# Tuning a nanobody against a FliL family protein

The target is a flagellar basal body-associated FliL family protein from Nocardioides.

Target sequence: MLVLDPVQINLEGGHYLRIGIALQMTNNVAHAPDGSKALDATIDLFSGLDMADLGKAKERHHLKEELLEHLEHEYHGDVMGVYFTEFVTQ

Starting nanobody, numbered sequentially along the chain: QVKLEESGGGSVQAGGSLRLSCAASGHTFDNAIMGWFRQVPGKEREGVARITGSRGMKWYADSVRDRFTISQDNAKNTVYLQMNSLKLEDTAIYYCTLLLVGTGRGANDIQVWGQGTQVTVSS

The two are predicted to dock like this:
Amino acid sequence: MLVLDPVQINLEGGHYLRIGIALQMTNNVAHAPDGSKALDATIDLFSGLDMADLGKAKERHHLKEELLEHLEHEYHGDVMGVYFTEFVTQ
Amino acid sequence: QVKLEESGGGSVQAGGSLRLSCAASGHTFDNAIMGWFRQVPGKEREGVARITGSRGMKWYADSVRDRFTISQDNAKNTVYLQMNSLKLEDTAIYYCTLLLVGTGRGANDIQVWGQGTQVTVSS
Repeated sequence: MLVLDPVQINLEGGHYLRIGIALQMTNNVAHAPDGSKALDATIDLFSGLDMADLGKAKERHHLKEELLEHLEHEYHGDVMGVYFTEFVTQ
Repeated sequence: QVKLEESGGGSVQAGGSLRLSCAASGHTFDNAIMGWFRQVPGKEREGVARITGSRGMKWYADSVRDRFTISQDNAKNTVYLQMNSLKLEDTAIYYCTLLLVGTGRGANDIQVWGQGTQVTVSS
């Protein structure tokens, strides 16, 4: 499990999201990869979203699935799961 | 200076389909997020769909998920919204938007809006 530092992301209407993610790696990974690509993708996906939508569990589930699909590609199959360790809107 | 031009709106019967297009000029999509909002007069504007320019990650409002598809053609700097199985409640002015994501914590984002295109769904 690669745990990444939380980031703060700008949402629609001047609101903010503080989000932390952790990456579940496959057993074939000898060393944790650089997490910068995952953080950058997270910022892209969540930037400008409506805070009210992020309060809905169904929307967060769909967003997590989209992020995981992307990271599976970006890390060449070495990432097999994504978990939110922190998720706070304000 | 970024400029957005929407097209493809119009009238359609319920159950029908429309395809909206939005061409962007004056910027590359590498760090931009493009998407669609809609507004029914007298109500707040709501997000419909968006796509990240460089990564192609997509988001849809729950009300349109599985009926609408967003896509992009980076060679033409254009995003599309394919709208299938249209319902009366999809009647609205649809706005294309482009968001330039700020760098780092607290950076200002720049959001550009198109002029809007009317979509009318009738029974």

All structures and binding effects here come from computation rather than measurement.

## 1. A107L and D109Y

In the binder's CDR3, the Ala107 backbone hydrogen-bonds to target Asn10, which Asp109 only grazes. Mutating both ranks far worse than the starting design. No reliable binding position emerges, so it is only a guess that the bulkier side chains crowd this loop.

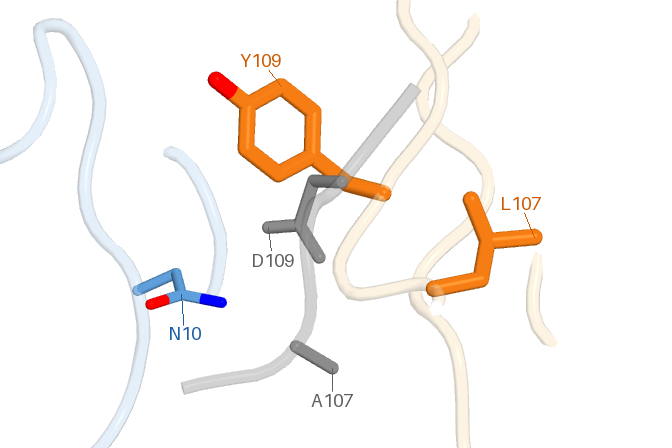
A107L and D109Y beside target Asn10, with old side chains in gray, new ones in orange and the target in blue. Dashes in these pictures mark polar contacts in a single prediction; only those that persist from model to model count as bonds in the text.

## 2. M57Q and L99Y

Binder Met57, in CDR2, rests against target Ala41, Asp44, Leu45, Glu66 and His70, while Leu99, in CDR3, meets target Ser47. The pair badly underperforms the start in silico, and its placement becomes uncertain. Polar glutamine may suit methionine's partly hydrophobic site poorly, but the tyrosine could equally be responsible.

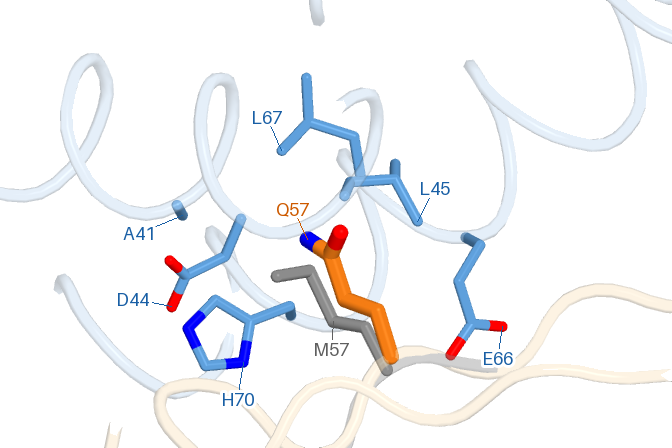
M57Q among target Ala41, Asp44, Leu45, Glu66 and His70.

## 3. N31R

Binder Asn31, in CDR1, has no lasting contact with the target. Arginine here ranks better, and this becomes the running best. Arg31 finds no steady partner in this model either, so contacts do not explain the gain. Longer-range attraction to the acidic target is one possibility.

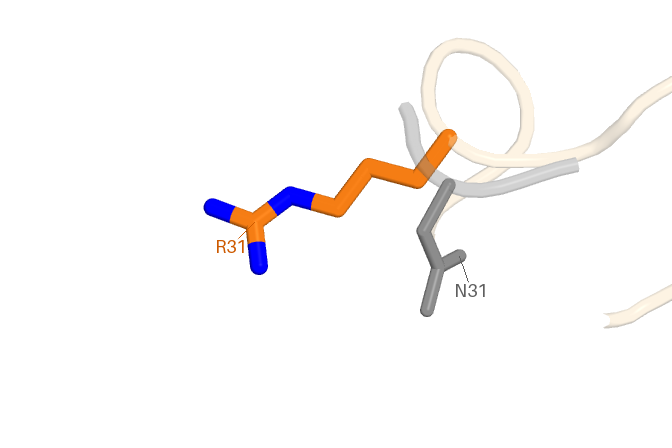
N31R, with no target residue near enough to draw.

## 4. R55L and V101R

The binder's CDR2 Arg55 forms salt bridges with target Asp40, Asp44 and Glu74 and leans on Ala41 and His70. Its CDR3 Val101 touches target Ser47. The variant ranks level with the running best and is not kept.

Leu55 retains much of the packing and adds a backbone hydrogen bond to His70. Arg101 meets target Ile43 and Ser47 and pairs with Asp44, while binder Asp109 gains a hydrogen bond to target Asn10. These additions may offset the lost salt bridges.

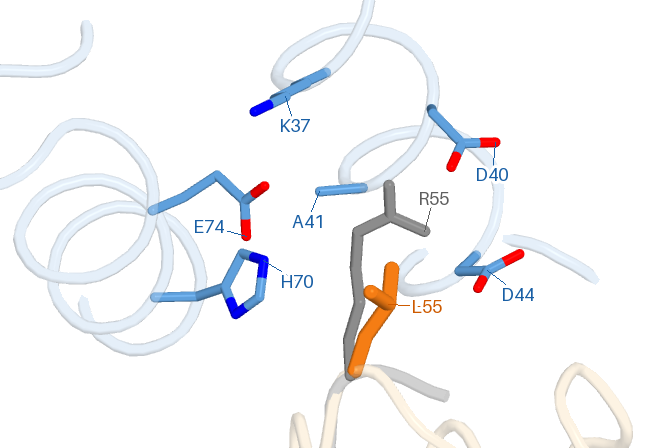
R55L near target Asp40, Asp44, His70 and Glu74.

## 5. R105P and D109N

Within CDR3, binder Arg105 has no steady partner and Asp109 skims target Asn10. Together the mutations are expected to enhance affinity, and both carry forward. Pro105 makes no lasting contact, and Asn109 only brushes target Asn10, Leu11 and Gly48. The contacts explain little, though proline may stiffen the loop, or removing the aspartate may ease local repulsion.

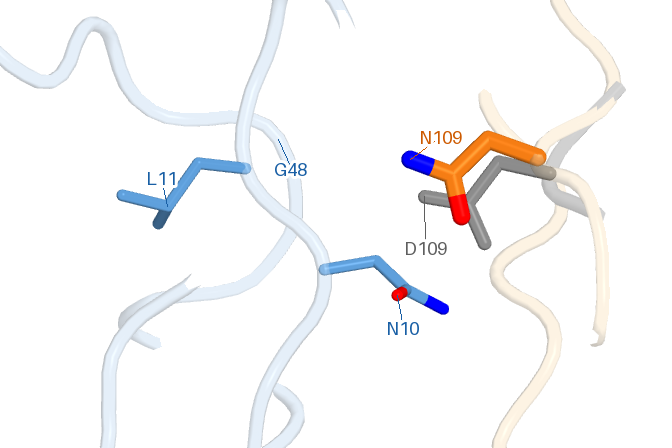
D109N beside target Asn10, Leu11 and Gly48.

## 6. T103Y

Binder Thr103, also in CDR3, makes no consistent target contact. With tyrosine, the design falls far below the running best. Tyr103 lies against target Lys58, which the binder's framework meets in the starting design. That suggests a shifted binding arrangement, so a new contact need not be a net gain.

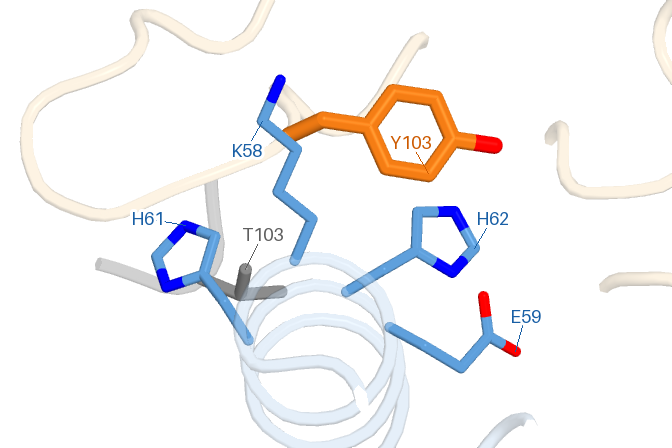
T103Y with target Lys58, Glu59, His61 and His62.

## 7. I33L and V101I

The binder's CDR1 Ile33 lightly touches target Asp44 and Ser47, and its Val101 rests on Ser47. These mutations are expected to reduce affinity sharply. Leu33 now meets target Glu66 and Glu69, and Ile101 meets target His62, Glu65 and Glu66. Both land on a different helix, suggesting that even conservative changes in shape can upset the original fit.

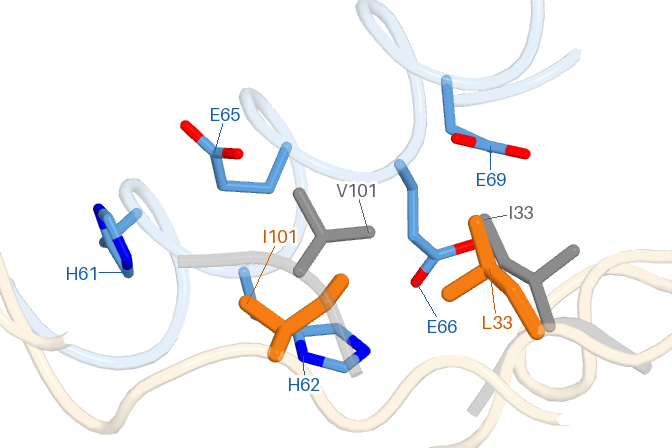
I33L and V101I near target His62, Glu65, Glu66 and Glu69.

## 8. R31N and R50T

In the running best, binder Arg31 now forms a salt bridge with target Asp40. Binder Arg50, in CDR2, hydrogen-bonds to the backbone of target Leu45 and Ser47 and lies against Leu49. Replacing both arginines ranks far worse, leaving no dependable model of the complex. Threonine is probably too short to reach that backbone, but the trial also undoes the helpful N31R.

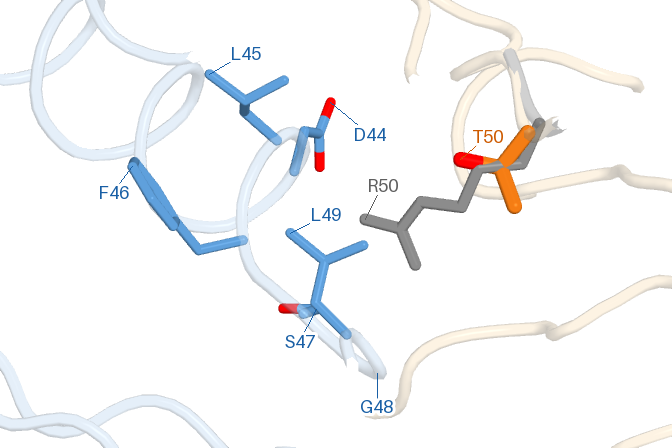
R50T beside the target stretch from Asp44 to Leu49.

## 9. R55Y

This mutation alone replaces binder Arg55, the salt-bridge partner of target Asp40, Asp44 and Glu74. The ranking hardly moves, and arginine stays. Tyr55 hydrogen-bonds to Asp40 and covers target Ala41, Asp44 and His70. Binder Thr52 gains a hydrogen bond to Asp44, while Arg31 loses its salt bridge. Packing and hydrogen bonding can apparently stand in for charge here.

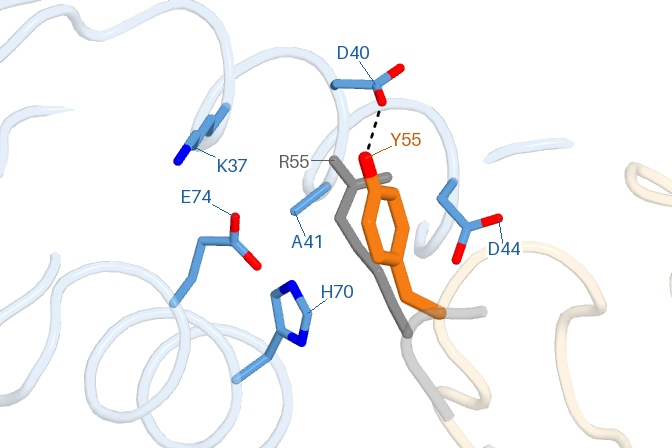
R55Y among target Asp40, Ala41, Asp44, His70 and Glu74.

## 10. M57I and K58Y

Binder Met57 nestles among target Ala41, Leu45, Glu66 and His70, and the binder's own Lys58 bonds through its backbone to Glu66. In silico, the double mutant underperforms severely and cannot be placed with confidence. Isoleucine's branch near the backbone may fit poorly, although its effect cannot be separated from the tyrosine's.

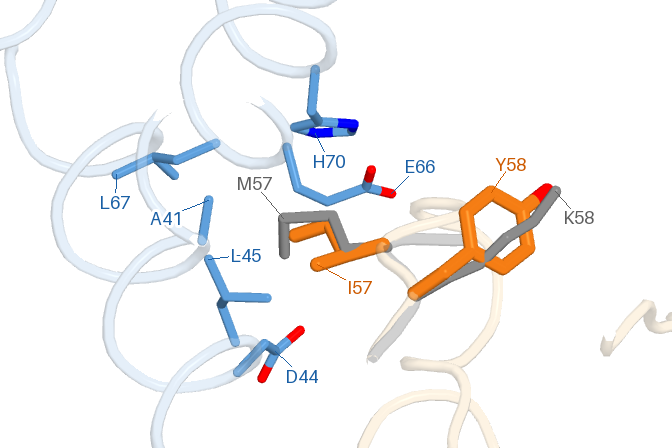
M57I and K58Y near target Ala41, Leu45, Glu66 and His70.

## 11. I33F

Binder Ile33 sits just within reach of target Asp44 and Ser47. Phenylalanine ranks far worse than the running best. Its ring makes fuller contact with both residues, so the contacts alone do not explain the loss. Perhaps the site has little room for a different shape.

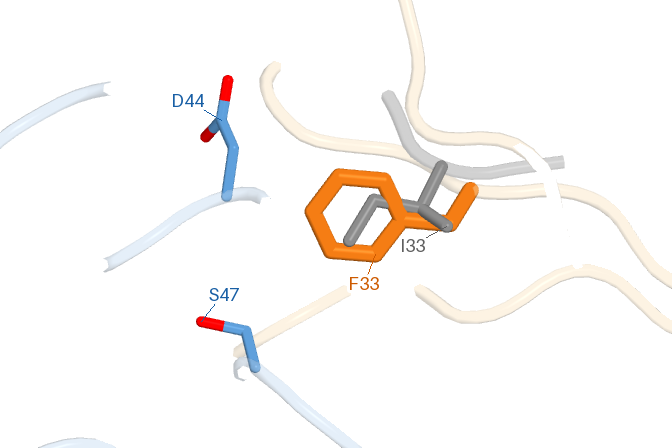
I33F beside target Asp44 and Ser47.

## 12. R55F and T103N

Binder Arg55 pairs with the target's acidic cluster, whereas Thr103 has no regular partner. Predicted affinity is essentially unchanged, and neither mutation is kept. Phe55 lies over target Asp40, Ala41, Asp44 and His70, and Asn103 remains free. Binder Thr52 again gains a bond to Asp44, and Ile33 settles against target Ser47, perhaps helping to replace the salt bridges.

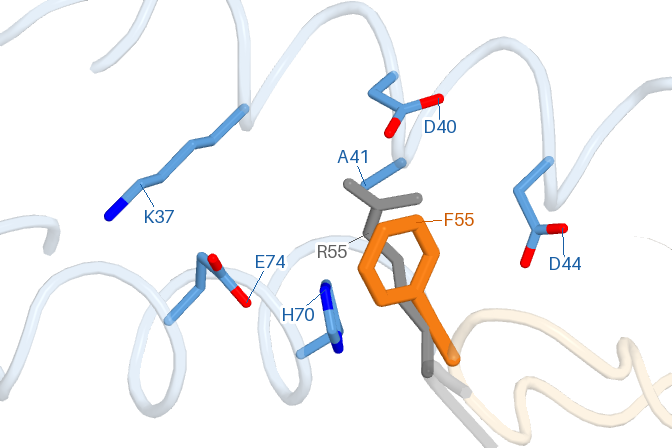
R55F with target Asp40, Ala41, Asp44 and His70.

## 13. T52S and G102F

The binder's CDR2 Thr52 rests on target Asp44, and its CDR3 Gly102 grazes target Asn10. The result is about a tie, so the running best stands. Ser52 loses most of the Asp44 contact, while Phe102 bonds to Asn10 through its backbone. A small loss and gain may cancel, or neither may matter much.

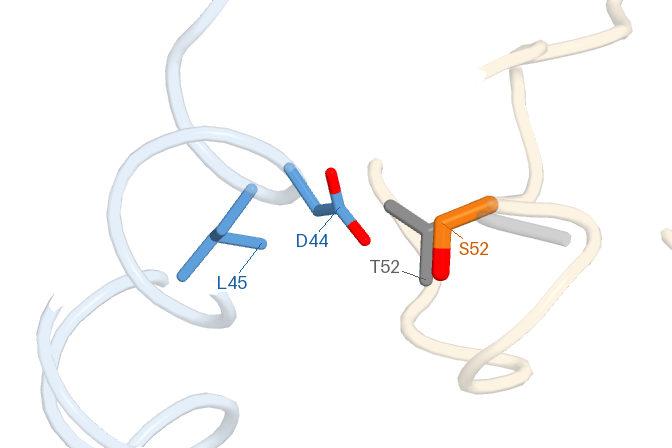
T52S next to target Asp44 and Leu45.

## 14. W59Y and Q111R

Binder Trp59, in CDR2, lies against target Leu49 and Leu63 and hydrogen-bonds to Glu59. Binder Gln111, in CDR3, lacks a steady contact. This pair outperforms the running best in silico, and both mutations are kept.

Tyr59 preserves those interactions and also packs against Glu59, while Arg111 forms a salt bridge with target Glu12. The smaller ring may fit more closely, and the added charge suits an acidic surface, but the trial does not isolate either.

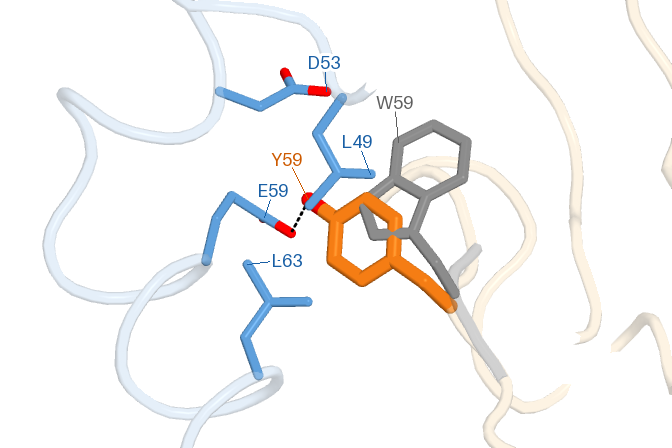
W59Y among target Leu49, Asp53, Glu59 and Leu63.

## 15. M57W

Binder Met57 occupies the site lined by target Ala41, Leu45, Glu66 and His70. Tryptophan is expected to reduce affinity greatly, and no convincing bound arrangement is found. This time position 57 alone is responsible, probably because a large, rigid ring cannot fit where flexible methionine does.

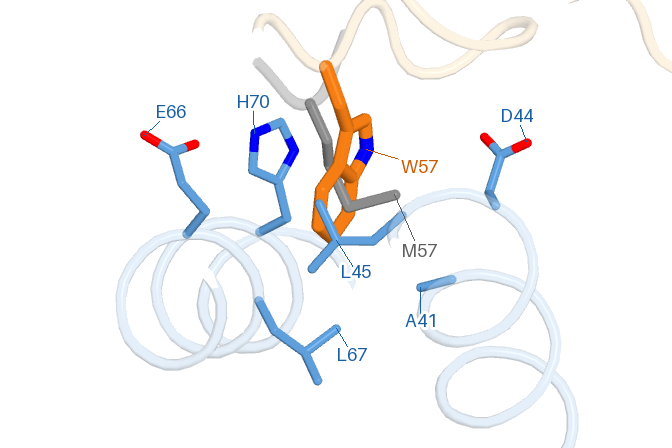
M57W with target Ala41, Leu45, Glu66 and His70.

## 16. L99H

In the running best, binder Leu99 only brushes target Ser47 and Gly48. Histidine ranks worse. It presses against Gly48, and binder Ala107 and Asn109 lose their hydrogen bonds to target Asn10 as Gly102 gains one. The cost may come from rearranging CDR3.

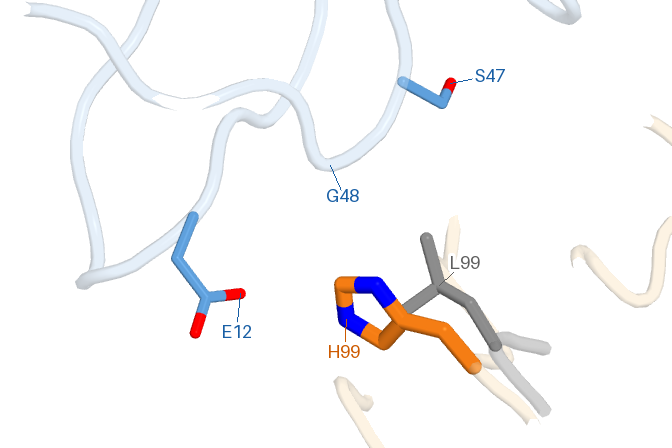
L99H near target Glu12, Ser47 and Gly48.

## 17. M57L and N108A

Binder Met57 sits between the target helices, and Asn108, in CDR3, skims target Asn10. The variant underperforms in silico. Leu57 keeps similar neighbors but trades target Ala41 for Asp44. Despite some gains elsewhere, binder Arg50 loses its hydrogen bond to Asp44, Arg55 its salt bridge there, and Ala107 its bond to Asn10. Either mutation could be disturbing these polar contacts.

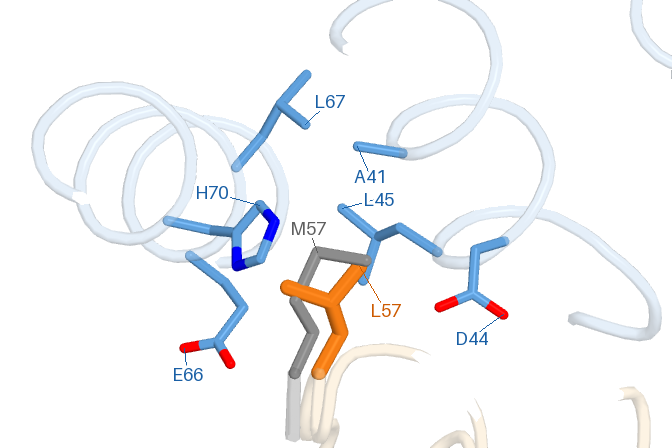
M57L among target Ala41, Asp44, Leu45, Glu66 and His70.

## 18. S54R and Y59W

In CDR2, binder Ser54 lightly touches target Asp44, while Tyr59 contacts target Leu49, Glu59 and Leu63. Changing both ranks worse. Arg54 gains a salt bridge to target Asp40, but binder Arg55 loses a hydrogen bond to target His70 while finding the Lys37 backbone. Trp59 still bonds to Glu59 but no longer packs against it. The losses may outweigh the extra charge pair.

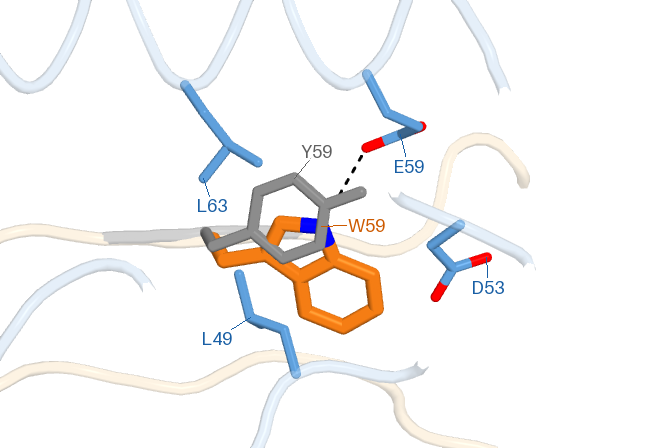
Y59W with target Leu49, Asp53, Glu59 and Leu63.

## 19. M57L and Y59W

Binder Met57 meets target Ala41, Leu45, Glu66 and His70, and Tyr59 covers target Leu49, Glu59 and Leu63. The combination is expected to reduce affinity. Leu57 keeps the same partners, Trp59 again loses packing against Glu59, and binder Asn109 loses its bond to target Asn10. Both mutations also appear in other losing pairs, which suggests, without proving, that methionine and tyrosine fit better.

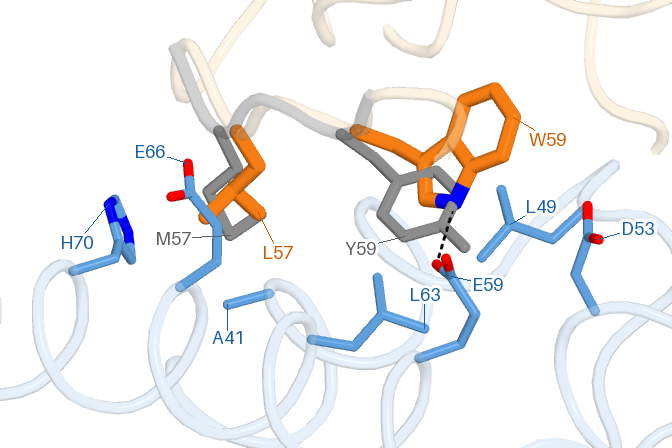
M57L and Y59W near target Ala41, Leu49, Glu59, Leu63 and His70.

## What this target wants from a binder

The overall best design comes from trial 14 and carries N31R, W59Y, R105P, D109N and Q111R. It ranks far better than the start, with a confidently predicted interface.

Final sequence: QVKLEESGGGSVQAGGSLRLSCAASGHTFDRAIMGWFRQVPGKEREGVARITGSRGMKYYADSVRDRFTISQDNAKNTVYLQMNSLKLEDTAIYYCTLLLVGTGPGANNIRVWGQGTQVTVSS

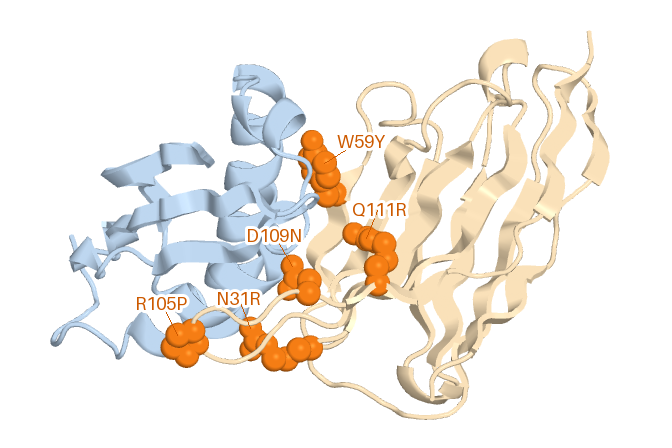
The final complex, with the target in pale blue, the binder in pale orange and mutated side chains as orange spheres.

The predictions favor an interface built on CDR2: Arg50 reaching the backbone of target Asp44, Leu45 and Ser47, flexible Met57 between the helices, and a hydrogen-bonding aromatic at 59, probably tyrosine, against target Leu49, Glu59 and Leu63. Binder position 55 is more forgiving, with tyrosine matching arginine, as do leucine and phenylalanine in paired mutations. Framework Asp62 and Arg65, never mutated, pair with target Lys58 and Glu59.

Around that core, the predictions favor binder arginines at 31 and 111, facing target Asp40 and Glu12, and a CDR3 with Pro105 and Asn109 that holds target Asn10. They disfavor tryptophan at binder position 57, phenylalanine at 33, tyrosine at 103 and, less strongly, histidine at 99. Every variant that replaces Met57 or Arg50 ranks lower, and an extra contact or salt bridge does not by itself promise better predicted binding.